# Fitting a minibinder to an NYN domain protein

A cysteine sits in the middle of this site, on a helix bordered by strands and loops that carry several lysines. The target is an NYN domain-containing protein from a marine sediment metagenome, and the binder is a 90-residue helical miniprotein. Every structure and outcome here is a computed prediction, and none comes from an experiment.

Target sequence: MRNVGVFVDVSDFYYRIQRRFAGAKLDFEQYFIVANDYGKIYRAFAYGMQRNYEAAGFIKCLQASGFEAKYKKPKIIKCGDREIKQCNWDCGITIDVVRLIDKLDVVVLGVSNPDFIPLVKWIRDQGKEVIIFASCVPQTLKAAANVAVEITSELLQVDE

Starting binder: GEIELSGENIFDFAMNVLKRMKELGDISDELTIDILDILVFYAEDEMDEPIEELSKKSGVSKKEVKKYVKKYRKIYMKGLEEYVEAVENQ

Backbone model:
């Protein structure tokens, strides 16, 4: 049975799904179930940037769905006389994929940002399958991946 | 000025830093990657808890983990300097 790693950028998902589906929310339990069709889920991560008190309830929901939740707040790193703003998960997701790649046969990425194209190509270069499972996936990202799966209305929560 | 850590250059940054850390060869690749994760995710004043967690996971003392974090942070900061130069030359 193939090992699947799941890496979902939750902050990115909220804005794209809300825009496309009039504020609907993703059903992360259903997302996990669909990802599990590609093999046995070895690890599944969800990456967020929300405030702590609101994040606590959401974190419990993600964990109940099968995800390991990673949350951080935006940070400023002083580098000489420059300041570097760290306000996304791009680097963290990249590192998590790279550190686990030898344990995985399939990588499911819940991302729509084409900045992930280099990571997608690298995963394939390691001989692994990469699936983009997201909403509004740009054609350039689809073309880089082995499979692109679009989020449909059946993956959205029915009640508010 | 303020520069955002994002964009297509982020993959090259992450891989170059990781490669340089692995080339030191004084700890396992697994521990090296775990240290990089701490450097990426946590501000310097937030590292005590994740260092203690890594110490328990790895079986390496907290003192030794702190030592490697300090050493490897120099490589991480050098990589950030190169990232800033690359962004500013665009």
């Amino acid at each position: 049975m193939r090992n699947v790693g799941v890496f979902v950028d939750v902050s990115d998902f909220y804005y794209r799904i809300q825009r496309r589906f009039a504020g609907a929310k993703l059903d992360f339990e259903q997302y996990f179930i669909v990802a599990n069709d590609y093999g046995k889920i070895y690890r599944a991560f969800a990456y967020g940037m929300q405030r702590n008190y609101e994040a606590a309830g959401f974190i419990k929901c993600l964990q109940a769905s099968g995800f390991e939740a990673k949350y951080k707040k935006p940070k400023i790193i002083k580098c000489g006389d420059r300041e570097i703003k760290q306000c996304n998960w791009d680097c963290g997701i990249t590192i998590d994929v790279v550190r686990l790649i030898d344990k995985l046969d399939v990588v499911v990425l819940g991302v729509s940002n084409p900045d992930f194209i280099p990571l997608v190509k690298w995963i394939r270069d390691q001989g692994k399958e990469v699936i983009i499972f997201a909403s509004c996936v740009p054609q350039t990202l689809k073309a880089a991946a082995n499979v692109a799966v679009e989020i449909t209305s059946e993956l959205l929560q029915v009640d508010e | 000025g303020e520069i955002e850590l994002s964009g297509e250059n982020i993959f090259d940054f992450a891989m170059n830093v990781l490669k340089r850390m692995k080339e030191l060869g004084d700890i396992s690749d697994e521990l090296t990657i775990d240290i990089l994760d701490i450097l990426v995710f946590y501000a310097e004043d937030e590292m005590d808890e994740p260092i203690e967690e890594l110490s328990k996971k790895s079986g390496v003392s907290k003192k030794e983990v702190k030592k490697y974090v300090k050493k490897y942070r120099k490589i991480y900061m050098k990589g950030l300097e190169e990232y800033v130069e690359a962004v500013e030359n665009q």

Each step edits the parent, meaning the best design so far, and is compared with it.

## Along the central helix and its edges

Can charged side chains stand in for two greasy ones? I33K and L80R replace binder Ile33, which packs on target Arg99, and binder Leu80, which rests on target Ile77 and Ile84. The pair is predicted to bind far worse and is dropped. No reliable pose emerges. Lysine may repel the arginine, and arginine may suit the isoleucines poorly, but the effects cannot be separated.

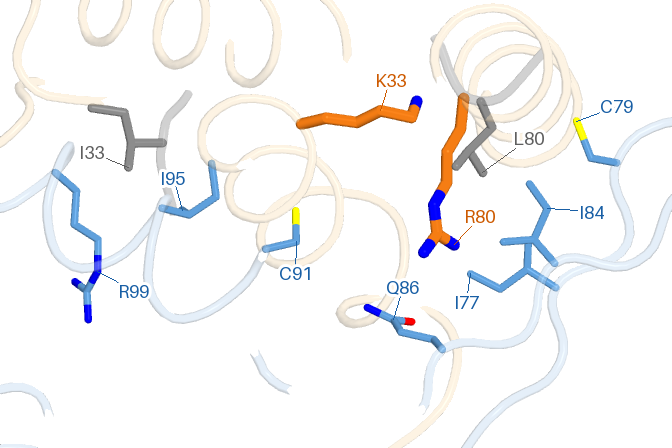
I33K and L80R laid onto the parent's pose near target Ile77, Ile84 and Arg99, with old side chains gray, new ones orange and target residues blue. Here and below, any dashes link polar atoms that lie close in one sampled model; the discussion ignores those that don't recur across predictions.

Does branching matter beside the cysteine? I10L changes binder Ile10, which lies against target Asp90 and Cys91. Predicted binding is essentially unchanged, so the parent stays. Leucine reaches the same partners, suggesting that either shape fits.

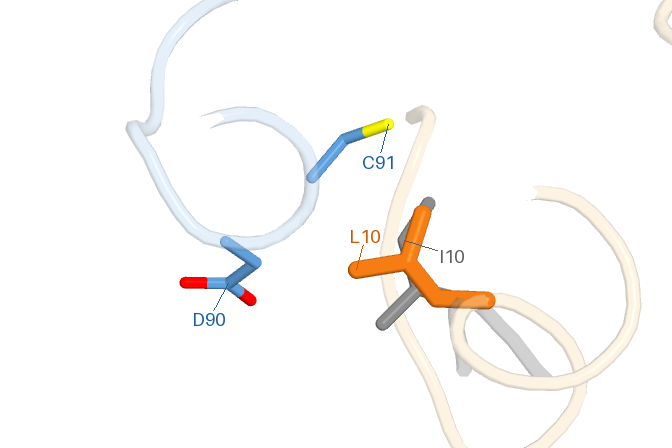
I10L beside target Asp90 and Cys91.

What happens when a ring becomes an acid? F41E removes binder Phe41, which packs on target Trp89 and hydrogen-bonds through its backbone to target Lys75. This is predicted to bind better and becomes the parent. Glutamate still touches Trp89, though the hydrogen bond is absent, and binder Val40 gains target Ile95. The nearby target lysines probably favor a negative charge, although this model shows no salt bridge to them.

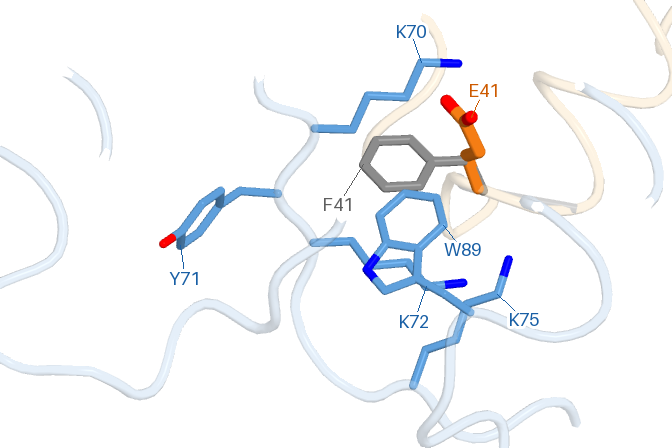
F41E among target Lys72, Lys75 and Trp89.

## The strands and the neighboring helices

How much side chain does the binder's opening loop need? I3V shortens Ile3, whose backbone pairs with that of target Glu83 and Lys85. Predicted binding is about the same, and the edit is left behind. Valine keeps the pairing, as expected for bonds made by the main chain.

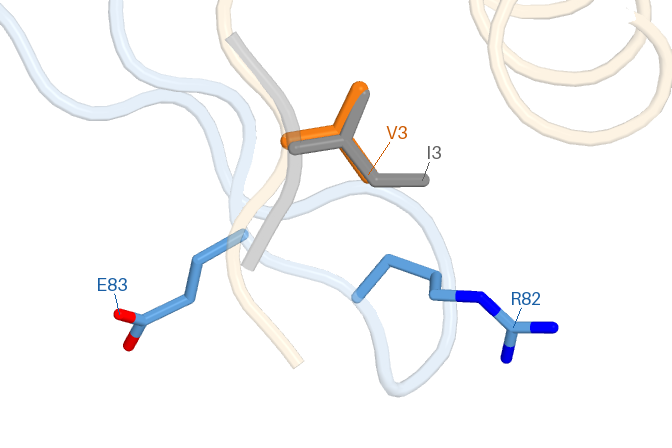
I3V next to target Arg82 and Glu83.

Can the binder's last helix use smaller residues? Y76L and V84A trim binder Tyr76, which grazes target Ile77 and Gln86, and binder Val84, which packs on target Arg82 and Ile84. Predicted binding is much weaker, so both are discarded. Neither replacement holds a steady contact, and the binder shifts. Together they may remove too much support from this flank.

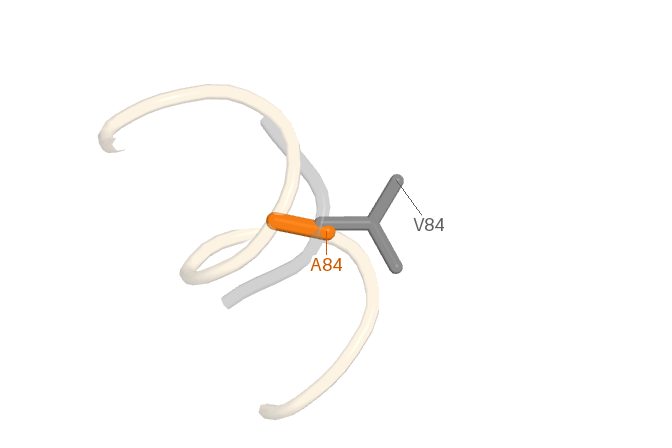
V84A, with the old binder laid onto the new pose and no target residue close enough to draw.

Is there room for a hydroxyl? F11Y adds one to binder Phe11, which nestles among target Thr94, Pro118, Leu119 and Trp122. The variant is predicted to bind more weakly, and phenylalanine stays. Tyrosine loses Thr94 while keeping the rest, perhaps because its polar tip displaces the ring in this largely nonpolar pocket.

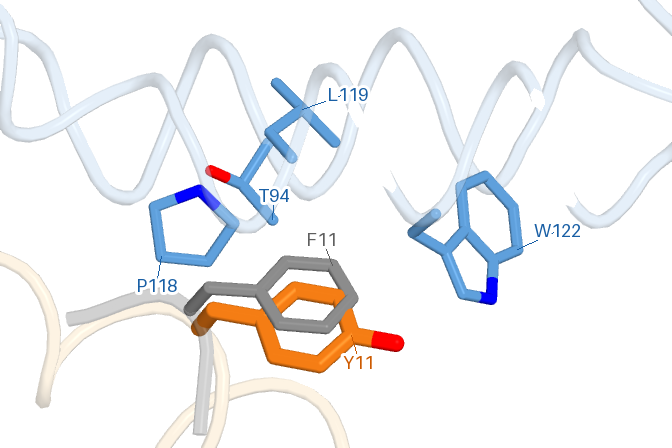
F11Y with target Thr94, Pro118, Leu119 and Trp122.

What about exchanging an acid while trimming a neighbor? E8I and I10V alter binder Glu8, whose backbone hydrogen-bonds to target Asp115, and binder Ile10, on target Asp90 and Cys91. Predicted binding is improved, and both edits carry forward. Ile8 keeps the hydrogen bond and packs on target Asp115 and Pro118, while Val10 retains its partners. Removing a negative charge near Asp115 plausibly helps, but neither edit is tested alone.

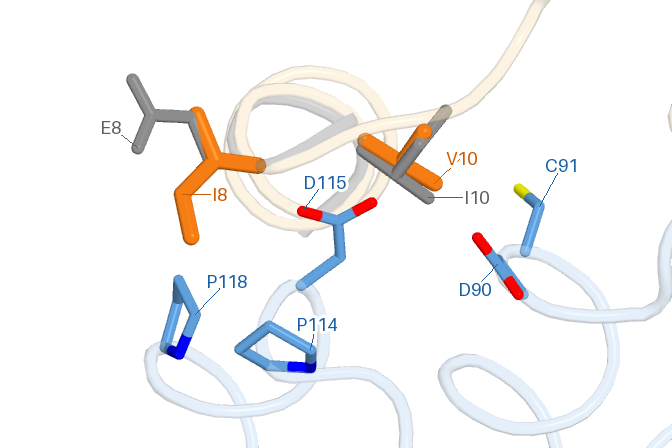
E8I and I10V near target Asp90, Cys91, Asp115 and Pro118.

## The binder's loops

How does I3V fare in this parent? Binder Ile3 now packs on target Arg82 and pairs its backbone with target Lys85. This time the edit is predicted to bind worse and is set aside. Valine keeps backbone pairing but misses Arg82, and binder Ile8 slips off target Asp115. The extra carbon may matter only when it has something to touch.

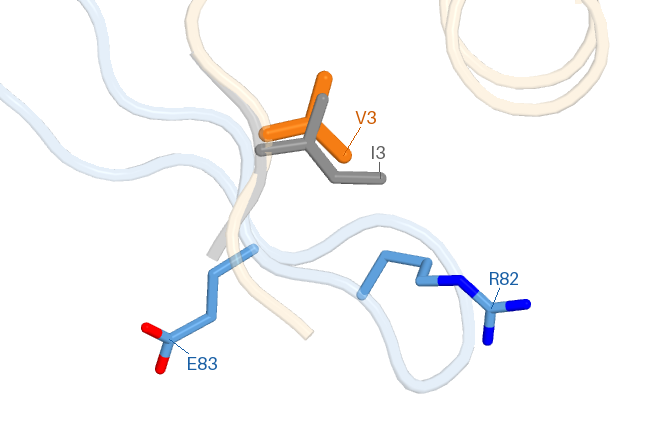
I3V beside target Arg82 and Glu83.

Can a ring replace a loop glycine? G7Y changes binder Gly7, whose backbone hydrogen-bonds to target Asp115. It is predicted to destabilize the complex greatly, so glycine remains. Tyrosine finds no lasting partner, binder Ile8 leaves target Asp115 and Pro118, and binder Leu5 loses its bond to target Asn88. The loop probably depends on glycine's small size or flexibility.

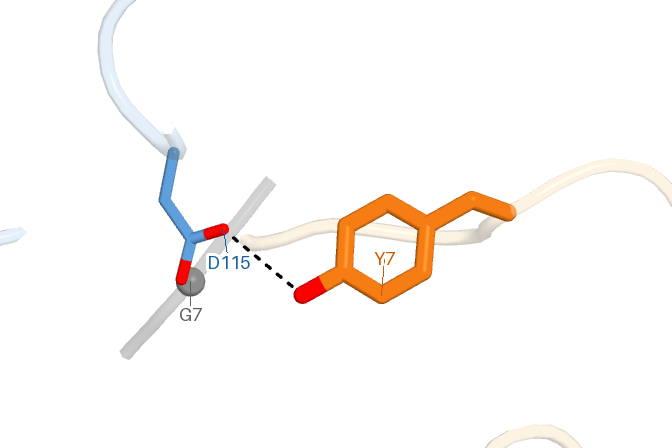
G7Y near target Asp115, with the old binder laid onto the new pose.

Does a hydroxyl matter at the rim? A43S modifies binder Ala43, which only brushes target Lys75. Predicted binding is stronger, making this the new parent. Serine is just as peripheral. Binder Glu4 gains target Lys85, while binder Met77 and Leu80 lose target Ile77, so the contacts offer no clear explanation.

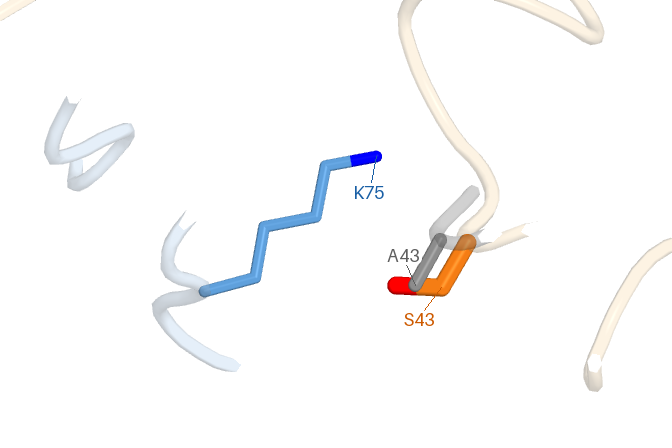
A43S near target Lys75.

What does the acid near the chain's start contribute? E2T replaces binder Glu2, which leans on target Lys85. Predicted binding hardly moves, and the parent is retained. Threonine touches target Glu83 instead, suggesting that this end can rearrange at little cost.

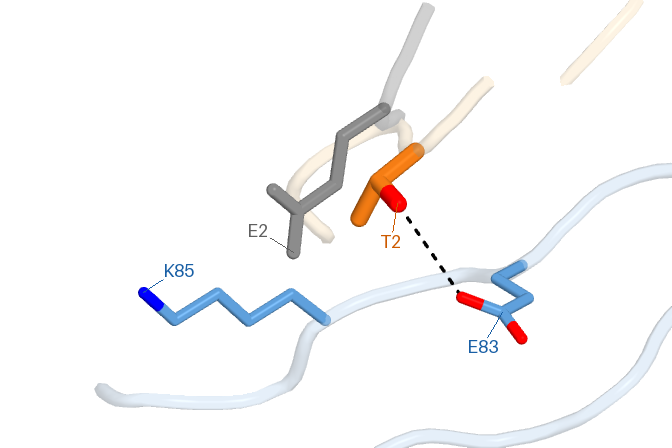
E2T with target Glu83 and Lys85.

How interchangeable are glutamate's close relatives? E4D shortens binder Glu4, which packs on target Lys85. E41Q neutralizes binder Glu41, which in this parent forms a salt bridge with target Lys72 and contacts target Lys75 and Trp89. The variant is predicted to bind worse and goes no further. Asp4 has no steady partner, Gln41 loses the salt bridge, and binder Ile8 comes off the target. Lost reach, lost charge or both could be responsible.

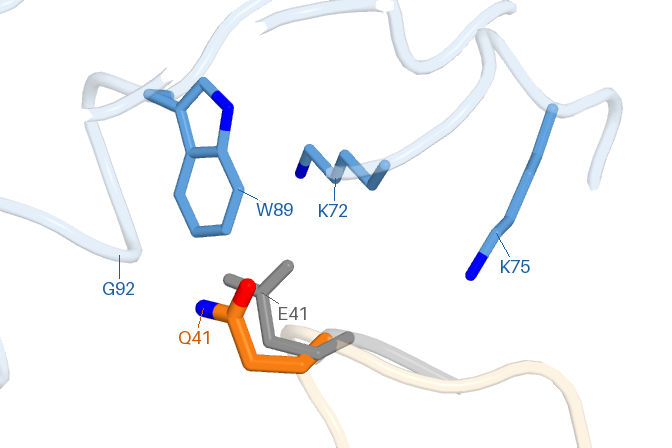
E41Q among target Lys72, Lys75, Trp89 and Gly92.

## The binder's first and last helices

Can a peripheral position take proline? L18P replaces binder Leu18, which scarcely meets target Val98. Predicted binding is sharply reduced, and leucine stays. The model finds no dependable pose. Proline lacks the backbone hydrogen that a helix needs, so it likely disrupts the helix carrying binder Phe11.

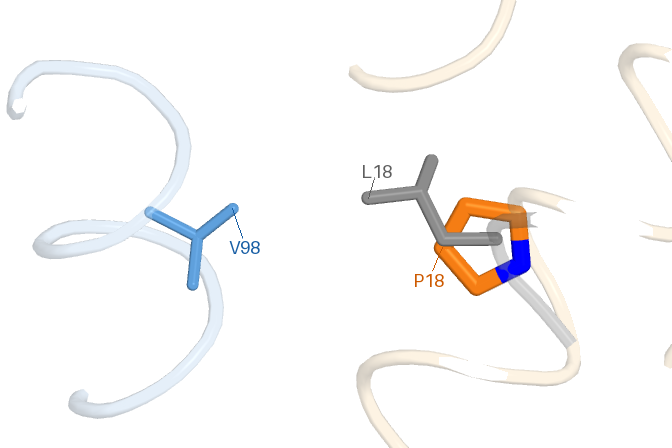
L18P near target Val98.

What does more bulk do over the cysteine? A14V enlarges binder Ala14, which lightly touches target Cys91 and Thr94. The edit is predicted to stabilize the complex and is adopted. Valine packs against both residues, and binder Leu5 also reaches Cys91. The added methyl groups appear to fill a gap.

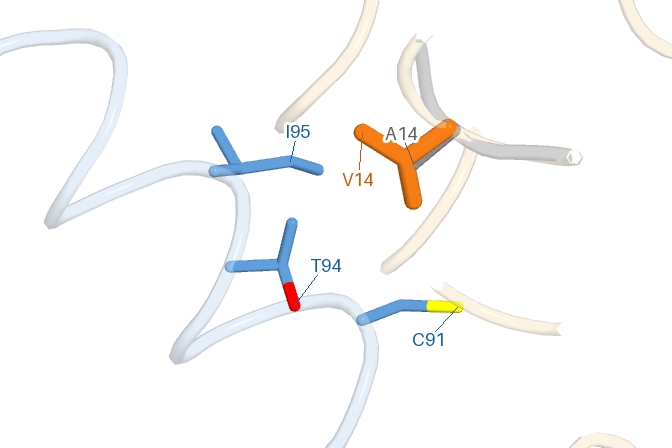
A14V against target Cys91, Thr94 and Ile95.

Is an outlying salt bridge needed? E88L replaces binder Glu88, which pairs with target Arg82. Predicted binding is about level, so the parent stands. Leucine packs on the arginine instead, perhaps making up for the lost charge pair.

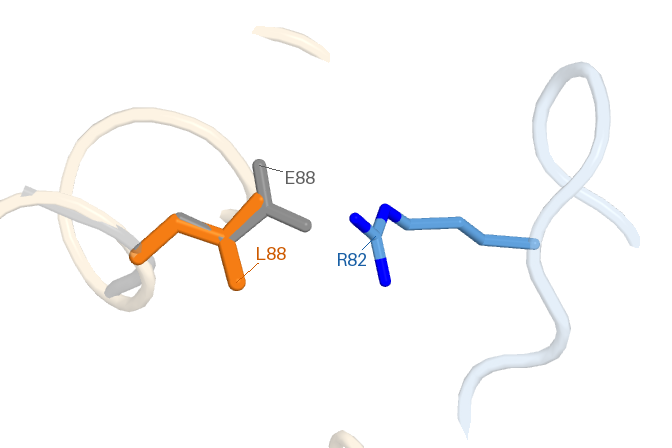
E88L beside target Arg82.

## What this target wants

The best design carries E8I, I10V, A14V, F41E and A43S. It has a confidently modelled interface and is predicted to bind far more tightly than the start.

Final binder: GEIELSGINVFDFVMNVLKRMKELGDISDELTIDILDILVEYSEDEMDEPIEELSKKSGVSKKEVKKYVKKYRKIYMKGLEEYVEAVENQ

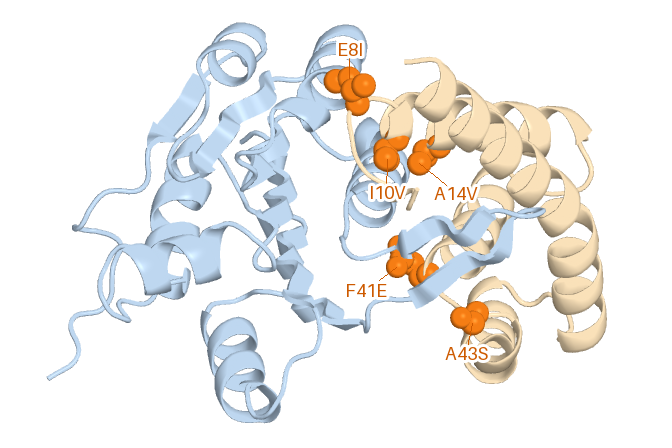
The final complex, with the target pale blue, the binder pale orange and side chains that differ from the start as orange spheres.

The predictions favor nonpolar cover for target Cys91, Thr94 and Ile95, supplied by binder Leu5, Val10, Phe13, Val14, Leu36 and Val40. Binder position 14 prefers valine to alanine, and position 11 prefers phenylalanine to tyrosine against target Pro118, Leu119 and Trp122.

Around that core, the models favor acids facing basic residues: binder Glu41 at target Lys72, and the unedited binder Asp34 and Asp37 at target Arg99. The binder's opening loop fares best with Ile3 and backbone pairing to target Lys85, a flexible Gly7, and Ile8 (tested only with Val10) beside target Asp115. Serine is favored at binder position 43 for unclear reasons, while positions 2 and 88 tolerate the replacements tried.

The predictions argue against bulk at binder position 7 and proline in its first helix. They also disfavor placing positive charges at binder positions 33 and 80, shrinking 76 and 84, or combining a shorter acid at 4 with a neutral residue at 41, though each of those warnings rests on a paired edit.